Student: How does a nanobody grip a site that mixes aromatic and aliphatic side chains with an acidic group and exposed backbone? Our target is a bacterial cytoplasmic protein.

Target sequence: MLPDYIAAHKSTSNHKNTLEKDSTCGCFHCLKIVHPREITQWISDKTGPALCPFCGIDAVLGESSGYPITQNLLQQMEKYWFH

Starting nanobody: EVQLVESGGGLVQAGGSLRLSCAASGSTDGRVAQRWYRQAPGKQRELVASIIGRGIIYYVDSVKGRFTISRDNAENTLYLQMNSLKPEDTAVYYCWDRIKRGGLIDYWGQGTQVTVSS

Co-folded model of the target and the binder:
């Protein structure tokens, strides 16, 4: 069984339809919490993933993933995936 | 200072394959993301494929199932395997590297031409 900060990455792709309806998302690279309306670029216009509006990295997780969008989770993901 | 050098482009018939390489020199400590972009004549540069961090990979729809991004960390080299090539894949292909050194710094290769004939 994988820790949440590893397993959550599976919800950072193919997520456009659900993420656009979220009220909160976060970038696990730059650690900013943003509203999905701020997202203007996607790798795929049909499915995503979203590009972070601040750092441009495809590291965006929305609340519809079922994981809480908190600084703690984002920091754990950042530490694991980028270090 | 990082330098990126692409290679492996060329002329190929539709349905064919090419493997592009992007060799990095210099220190890549702090690497955040690596991408392949392409630019066809008269068009804007577009993203093709991306690897972030430890290995989360994405592709644009037009290349899914045909192209594979990969890397060899020992050789500090990024690859793009391109199969089932189509004339619309004709472009200059660029590798891109984003490295954190205080702030984020982007490095671009000079590009390699891929030409797919019908």
């Amino acid at each position: 069984m994988l820790p949440d900060y590893i397993a959550a990455h599976k919800s950072t792709s193919n997520h456009k339809n659900t993420l656009e309806k979220d009220s909160t998302c976060g970038c696990f690279h730059c650690l900013k919490i943003v509203h999905p309306r701020e997202i203007t670029q996607w790798i795929s216009d049909k499915t995503g993933p979203a590009l972070c509006p601040f750092c441009g990295i495809d590291a965006v997780l929305g609340e519809s993933s079922g994981y809480p969008i908190t600084q703690n989770l984002l920091q754990q993901m950042e530490k694991y995936w980028f270090h | 200072e990082v330098q990126l050098v692409e290679s492996g482009g060329g002329l190929v018939q539709a349905g064919g394959s090419l493997r592009l390489s992007c060799a990095a020199s210099g220190s890549t400590d702090g690497r955040v993301a690596q991408r392949w972009y392409r630019q066809a004549p008269g068009k804007q540069r577009e993203l093709v494929a991306s690897i972030i961090g430890r290995g989360i990979i994405y592709y644009v729809d037009s290349v899914k199932g045909r192209f594979t991004i990969s890397r060899d960390n020992a050789e500090n080299t990024l690859y793009l395997q391109m199969n089932s090539l189509k004339p619309e894949d004709t472009a200059v292909y660029y590798c891109w590297d984003r490295i954190k050194r205080g702030g984020l710094i982007d490095y671009w290769g000079q590009g390699t031409q891929v030409t797919v004939s019908s």

Tutor: It has to cover the greasy surfaces while giving polar groups partners to replace water. Every structure and binding effect here comes from computation, not experiment. Numbering runs sequentially along each chain, without an antibody scheme. Mutations are always in the binder, and are made to the best design so far, the parent sequence.

Student: If we swap in I52->R/Y58->F, does the binder hold on differently?

Tutor: Yes, its predicted hold is far weaker, with no reliable pose. In CDR2, I52 packs against target F28, I57, D58, A59 and F82, and Y58 hydrogen-bonds to target T12. Arginine may crowd that largely greasy patch, while phenylalanine lacks tyrosine's hydroxyl.

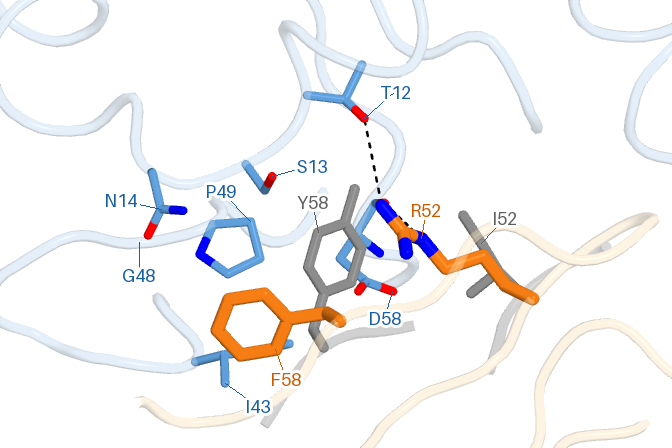
I52->R/Y58->F near target T12, P49 and D58, with old side chains gray, new ones orange and target residues blue. Throughout, dashed lines are the polar contacts of just the one model drawn; some don't hold up in repeat predictions, and the text doesn't count them.

Student: Does R35->L/I52->Y bind more tightly than the parent sequence?

Tutor: No, predicted binding is much weaker, and the placement is uncertain. R35, in CDR1, forms a salt bridge with target D58 and a hydrogen bond to the target's G56 backbone. Leucine's side chain can do neither, and tyrosine may be too bulky at 52.

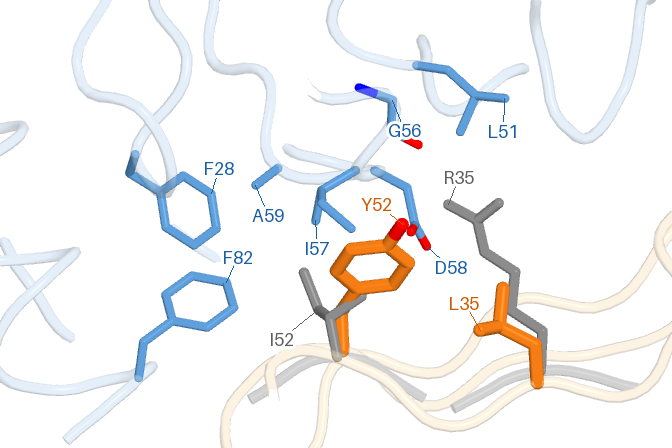
R35->L/I52->Y overlaid on the parent pose, near target F28, G56 and D58.

Student: Consider A33->G/R35->A/I56->R. Does it raise, lower or preserve binding?

Tutor: It lowers predicted binding sharply, leaving no dependable pose. A33 only grazes the target, but alanine at 35 forfeits the salt bridge, and arginine brings charge to where I56 nestles against target H9, F28 and W81.

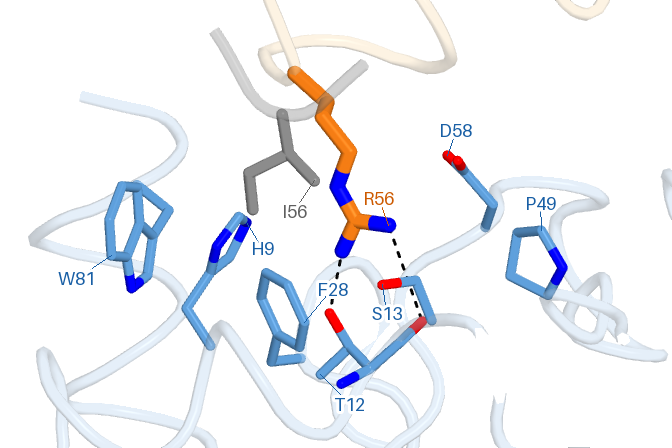
I56->R near target H9, F28 and W81.

Student: How does V32->L/R35->K/I52->G fare?

Tutor: Far worse in the prediction, with the complex unresolved. V32, in CDR1, rests on target H29, I57 and F82, where leucine may fit differently. Lysine keeps the charge at 35 without arginine's forked hydrogen-bonding group, and glycine removes the side chain at 52.

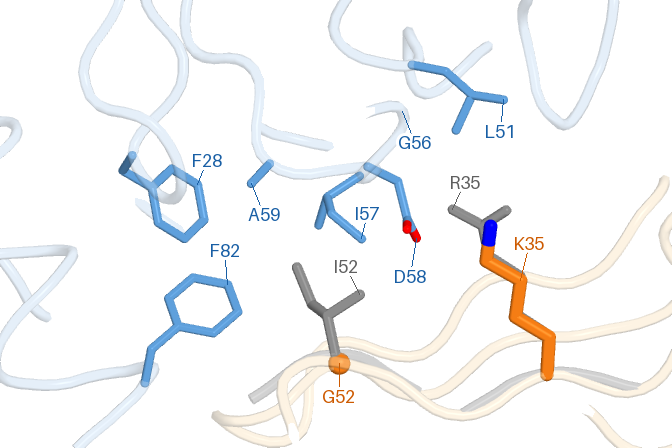
R35->K/I52->G overlaid on the parent pose, near target G56, D58 and F82.

Student: Would V32->N/I52->G beat the parent sequence?

Tutor: Probably not; it is predicted to fall far short, with no credible pose. Both mutations withdraw hydrophobic contact from target I57 and F82, which suggests that keeping R35 is not enough.

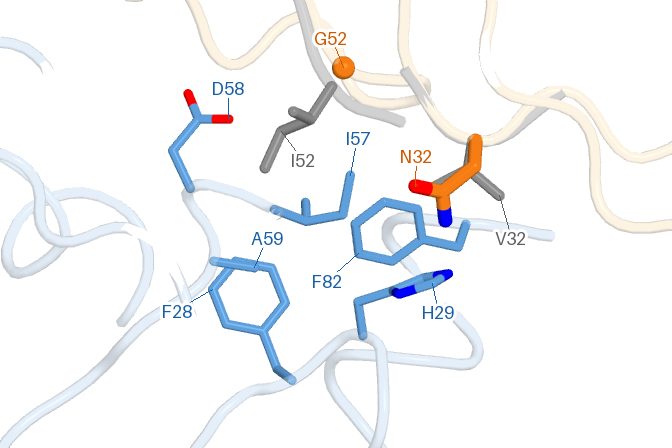
V32->N/I52->G overlaid on the parent pose, near target H29, I57 and F82.

Student: Does R54->P/I57->E/Y58->H change the binder's hold?

Tutor: Yes, it is predicted to hold on better, and becomes the parent sequence. Histidine at 58 gives up packing on target I43, but keeps the hydrogen bonds to target T12 and adds one to target D58. Framework D61 gains bonds to target T47 and the S44 backbone.

These gains may outweigh the losses. Proline still touches target W81 but drops R54's bonds to the backbone of target Y80, W81 and H83, and I52 loses target I57 and A59. Binder position 57 makes no steady contact either way. No single mutation can take the credit.

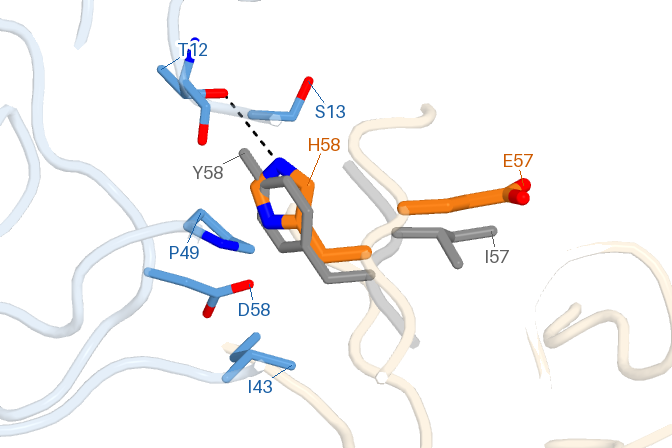
I57->E/Y58->H near target T12, I43 and D58.

Student: Is R35->Q/I56->V a tighter binder?

Tutor: No, it is predicted to be much weaker, with no trustworthy pose. Glutamine can hydrogen-bond but has no charge to pair with target D58, and the shorter valine may cover less of target F28 and W81.

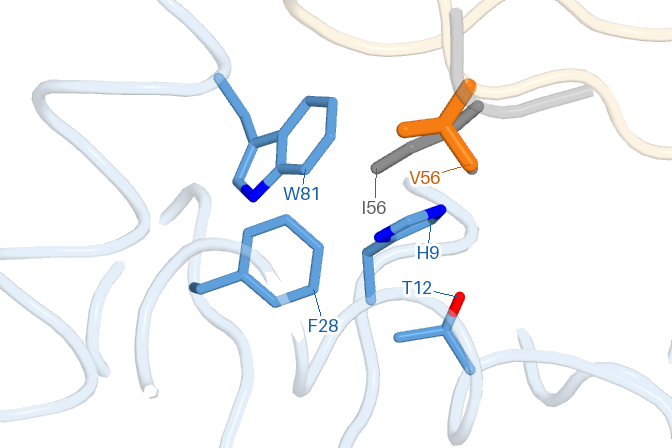
I56->V overlaid on the parent pose, near target H9, F28 and W81.

Student: What does R31->Y/S50->N/L104->T do to binding?

Tutor: It lowers it, in the model. Asparagine keeps S50's hydrogen bond to target D58 and adds contact with target I43. However, R35 loses its salt bridge, I56 leaves target F28, and H58 loses its bond to the target's T12 backbone. Perhaps the larger residue at 50 disturbs its neighbours. Position 31 stays out of steady contact, and 104 loses a faint touch on target H29.

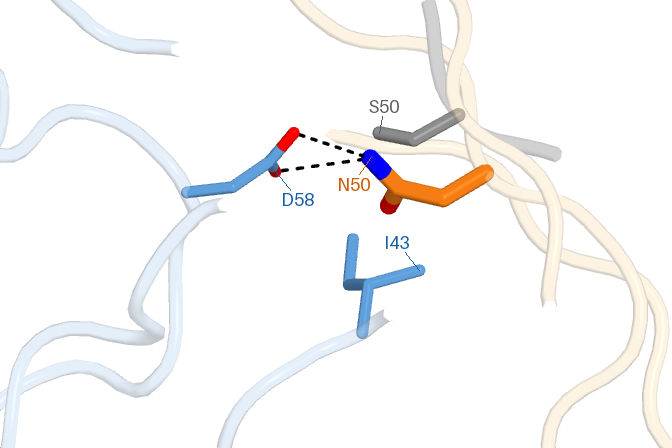
S50->N near target I43 and D58.

Student: How does P54->V/Y59->A/W96->M compare?

Tutor: It fares far worse, as computed. Valine has the backbone NH that proline lacks, and regains a backbone bond with target W81. But Y59's light contacts with target I43 and S44 vanish, as does W96's with target I57, and D61 loses its packing and backbone bond at target S44. That hardly explains so large a drop; the two aromatics may support the binder's own shape.

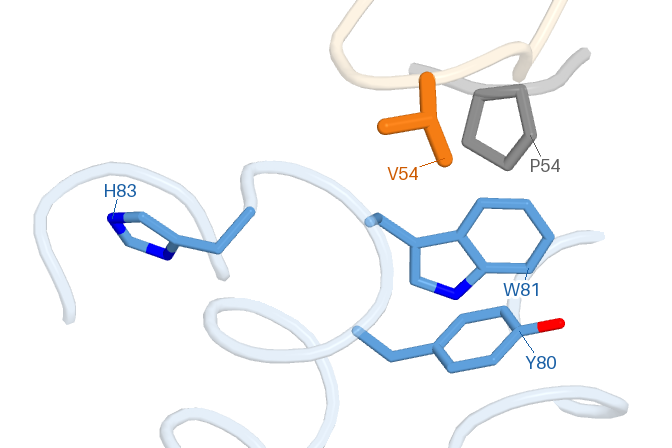
P54->V near target Y80, W81 and H83.

Student: If built, would T28->I/P54->R/H58->T outdo the parent sequence?

Tutor: Probably not; it is predicted to fall short. Arginine recovers packing on target Y80 and the backbone bond with target W81, and I52 regains target I57 and A59. Yet threonine at 58 only packs on target I43 and P49, without histidine's bonds to target T12 and D58, and D61 loses a backbone bond. Those losses plausibly dominate, as position 28 makes no steady contact.

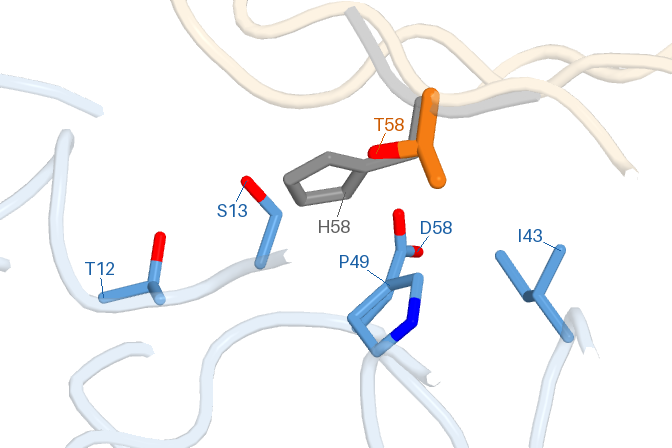
H58->T near target T12, P49 and D58.

Student: With S50->F/R98->I/L104->R, is the hold any different?

Tutor: Yes, the modelled hold is far poorer, and no clear pose emerges. Phenylalanine cannot replace serine's bond to target D58. In CDR3, R98 hydrogen-bonds to the target's C55 backbone, which isoleucine's side chain cannot do, and position 104 gains a charge near target H29.

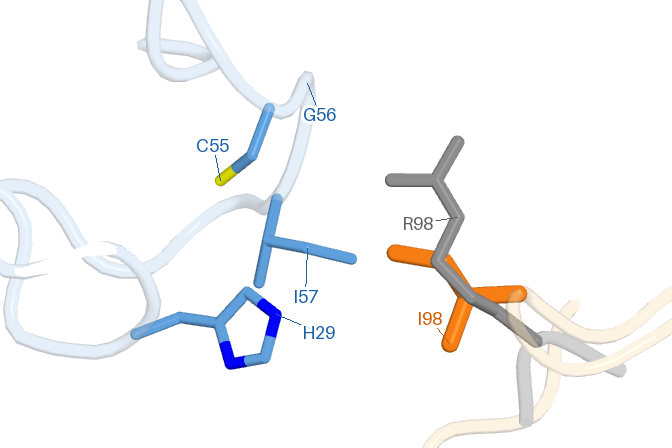
R98->I overlaid on the parent pose, near target C55, G56 and I57.

Student: Does S50->M/P54->W bind more tightly?

Tutor: No, much more weakly by prediction, with the pose in doubt. Methionine puts a long nonpolar chain where serine bonds to target D58, and tryptophan may be awkward beside target W81.

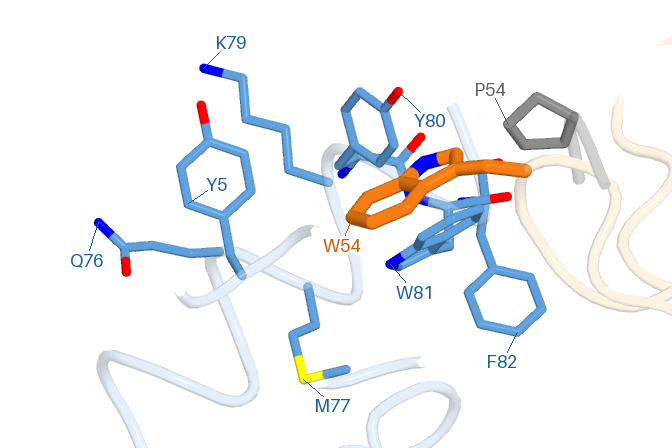
P54->W overlaid on the parent pose, near target Y80, W81 and F82.

Student: Consider I52->Y/P54->W/H58->Y. Does binding rise, fall or stay level?

Tutor: Predicted binding falls steeply, without a settled pose. Tyrosine at 58 is accommodated in the starting design, so suspicion rests more on the large rings at 52 and 54, which may crowd target F82 and W81.

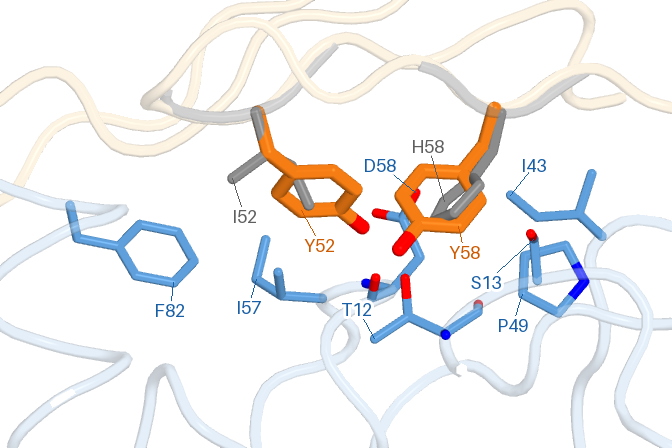
I52->Y/H58->Y overlaid on the parent pose, near target T12, D58 and F82.

Student: How does A33->K/S50->T/P54->K do?

Tutor: Far worse, the prediction says, and it cannot be placed reliably. Lysine at 33 adds bulk and charge near target I57. Threonine keeps a hydroxyl at 50, though its methyl may crowd target D58. The effect of lysine at 54, beside target W81, can't be separated from these.

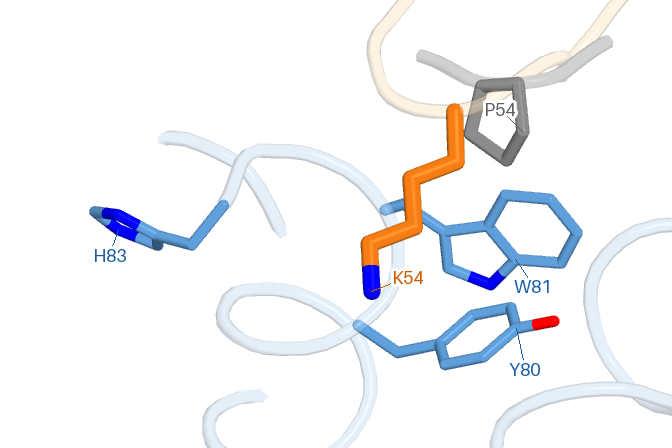
P54->K near target Y80, W81 and H83.

Student: Would Q34->M/P54->R beat the parent sequence?

Tutor: Most likely, yes, by a wide predicted margin, and it becomes the new parent sequence. Where proline only packs on target W81, arginine lies against both Y80 and W81, hydrogen-bonds to Y80 and restores the backbone bond with W81. I52 regains target I57 and A59. Unlike the earlier candidate with P54->R, this one keeps H58, so the pairing may matter. Position 34 has no steady target contact before or after, but methionine could help indirectly.

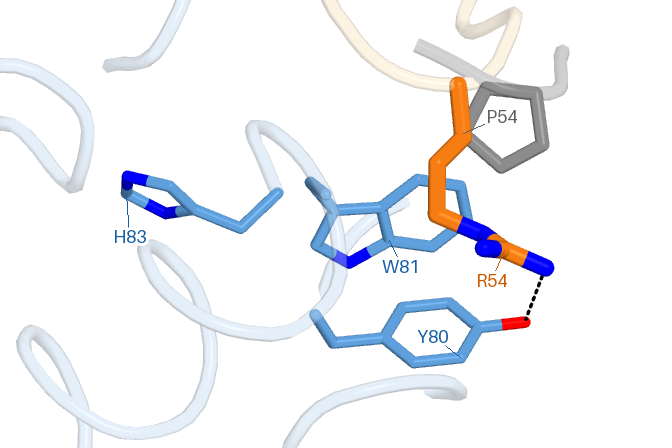
P54->R near target Y80, W81 and H83.

Student: Does swapping in R35->E/I52->L alter the hold?

Tutor: Yes, it loses much of its predicted hold, and the pose is unreliable. Glutamate would face target D58 with a like charge, turning attraction into repulsion. Leucine stays hydrophobic, but branches differently against target I57 and F82.

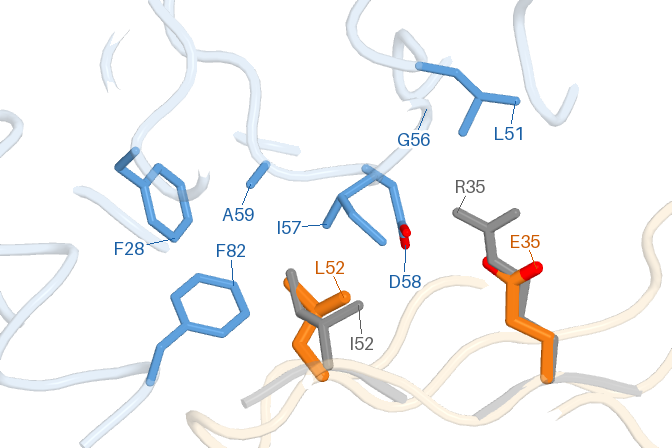
R35->E/I52->L overlaid on the parent pose, near target I57, D58 and F82.

Student: Is binding tighter with V32->I/S50->I/G53->Q?

Tutor: No, it is expected to be far weaker, with no convincing pose. All three add bulk: at 32 against target H29 and F82, at 50 in place of the hydroxyl serving target D58, and at 53 where glycine skims target W81 and F82. There may be too little room.

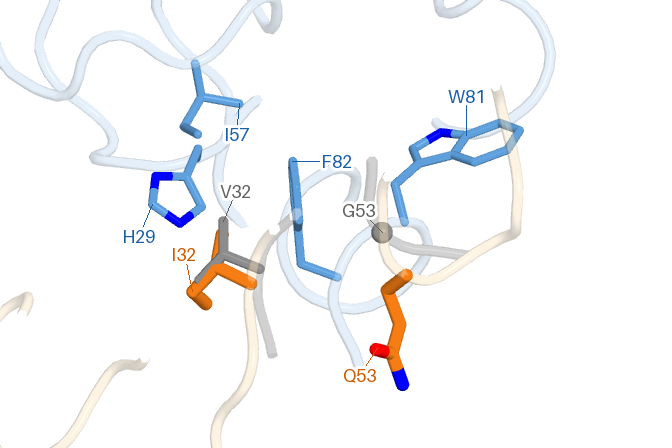
V32->I/G53->Q near target H29, W81 and F82.

Student: Does R54->D/H58->R/W96->F raise, lower or preserve binding?

Tutor: It lowers predicted binding greatly, and the pose is undetermined. Aspartate is short and poorly suited to lying along target Y80 and W81. Arginine at 58 may overshoot histidine's partners, target T12 and D58, while phenylalanine shrinks a residue that brushes target I57.

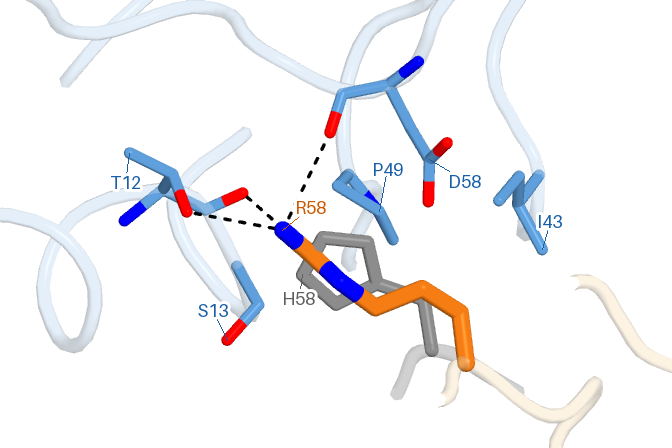
H58->R near target T12, P49 and D58.

Student: Which design comes out best, and what does this target want?

Tutor: The starting nanobody with Q34->M/I57->E/Y58->H, and R54 back in place. It has a confidently modelled interface and far better predicted binding than the start.

Final sequence: EVQLVESGGGLVQAGGSLRLSCAASGSTDGRVAMRWYRQAPGKQRELVASIIGRGIEHYVDSVKGRFTISRDNAENTLYLQMNSLKPEDTAVYYCWDRIKRGGLIDYWGQGTQVTVSS

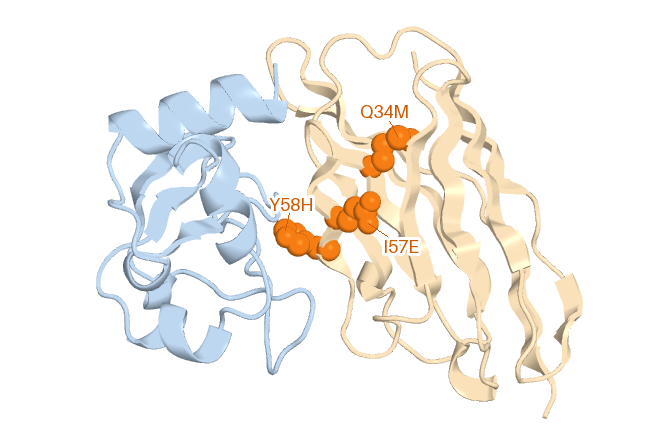
The final complex, with the target pale blue, the binder pale orange and side chains that differ from the start as orange spheres.

Tutor: The predictions favor surrounding target D58 with polar partners: a positive R35, a small hydroxyl-bearing S50, and H58, which also bonds to target T12. They favor compact, branched hydrophobic residues at binder 32, 52 and 56, covering target H29, I57, F82, F28 and W81. Arginine suits 54, along target Y80 and W81, and 98, reaching the target's C55 backbone. In the framework, L47 and V60 cover target I43, while D61 bonds to target S44 and T47.

They argue against removing or reversing the charge at 35, enlarging 50, putting glycine, charge or large rings at 52, and trimming Y59 and W96 together. Since every candidate combines mutations, each of these single-position lessons remains an inference.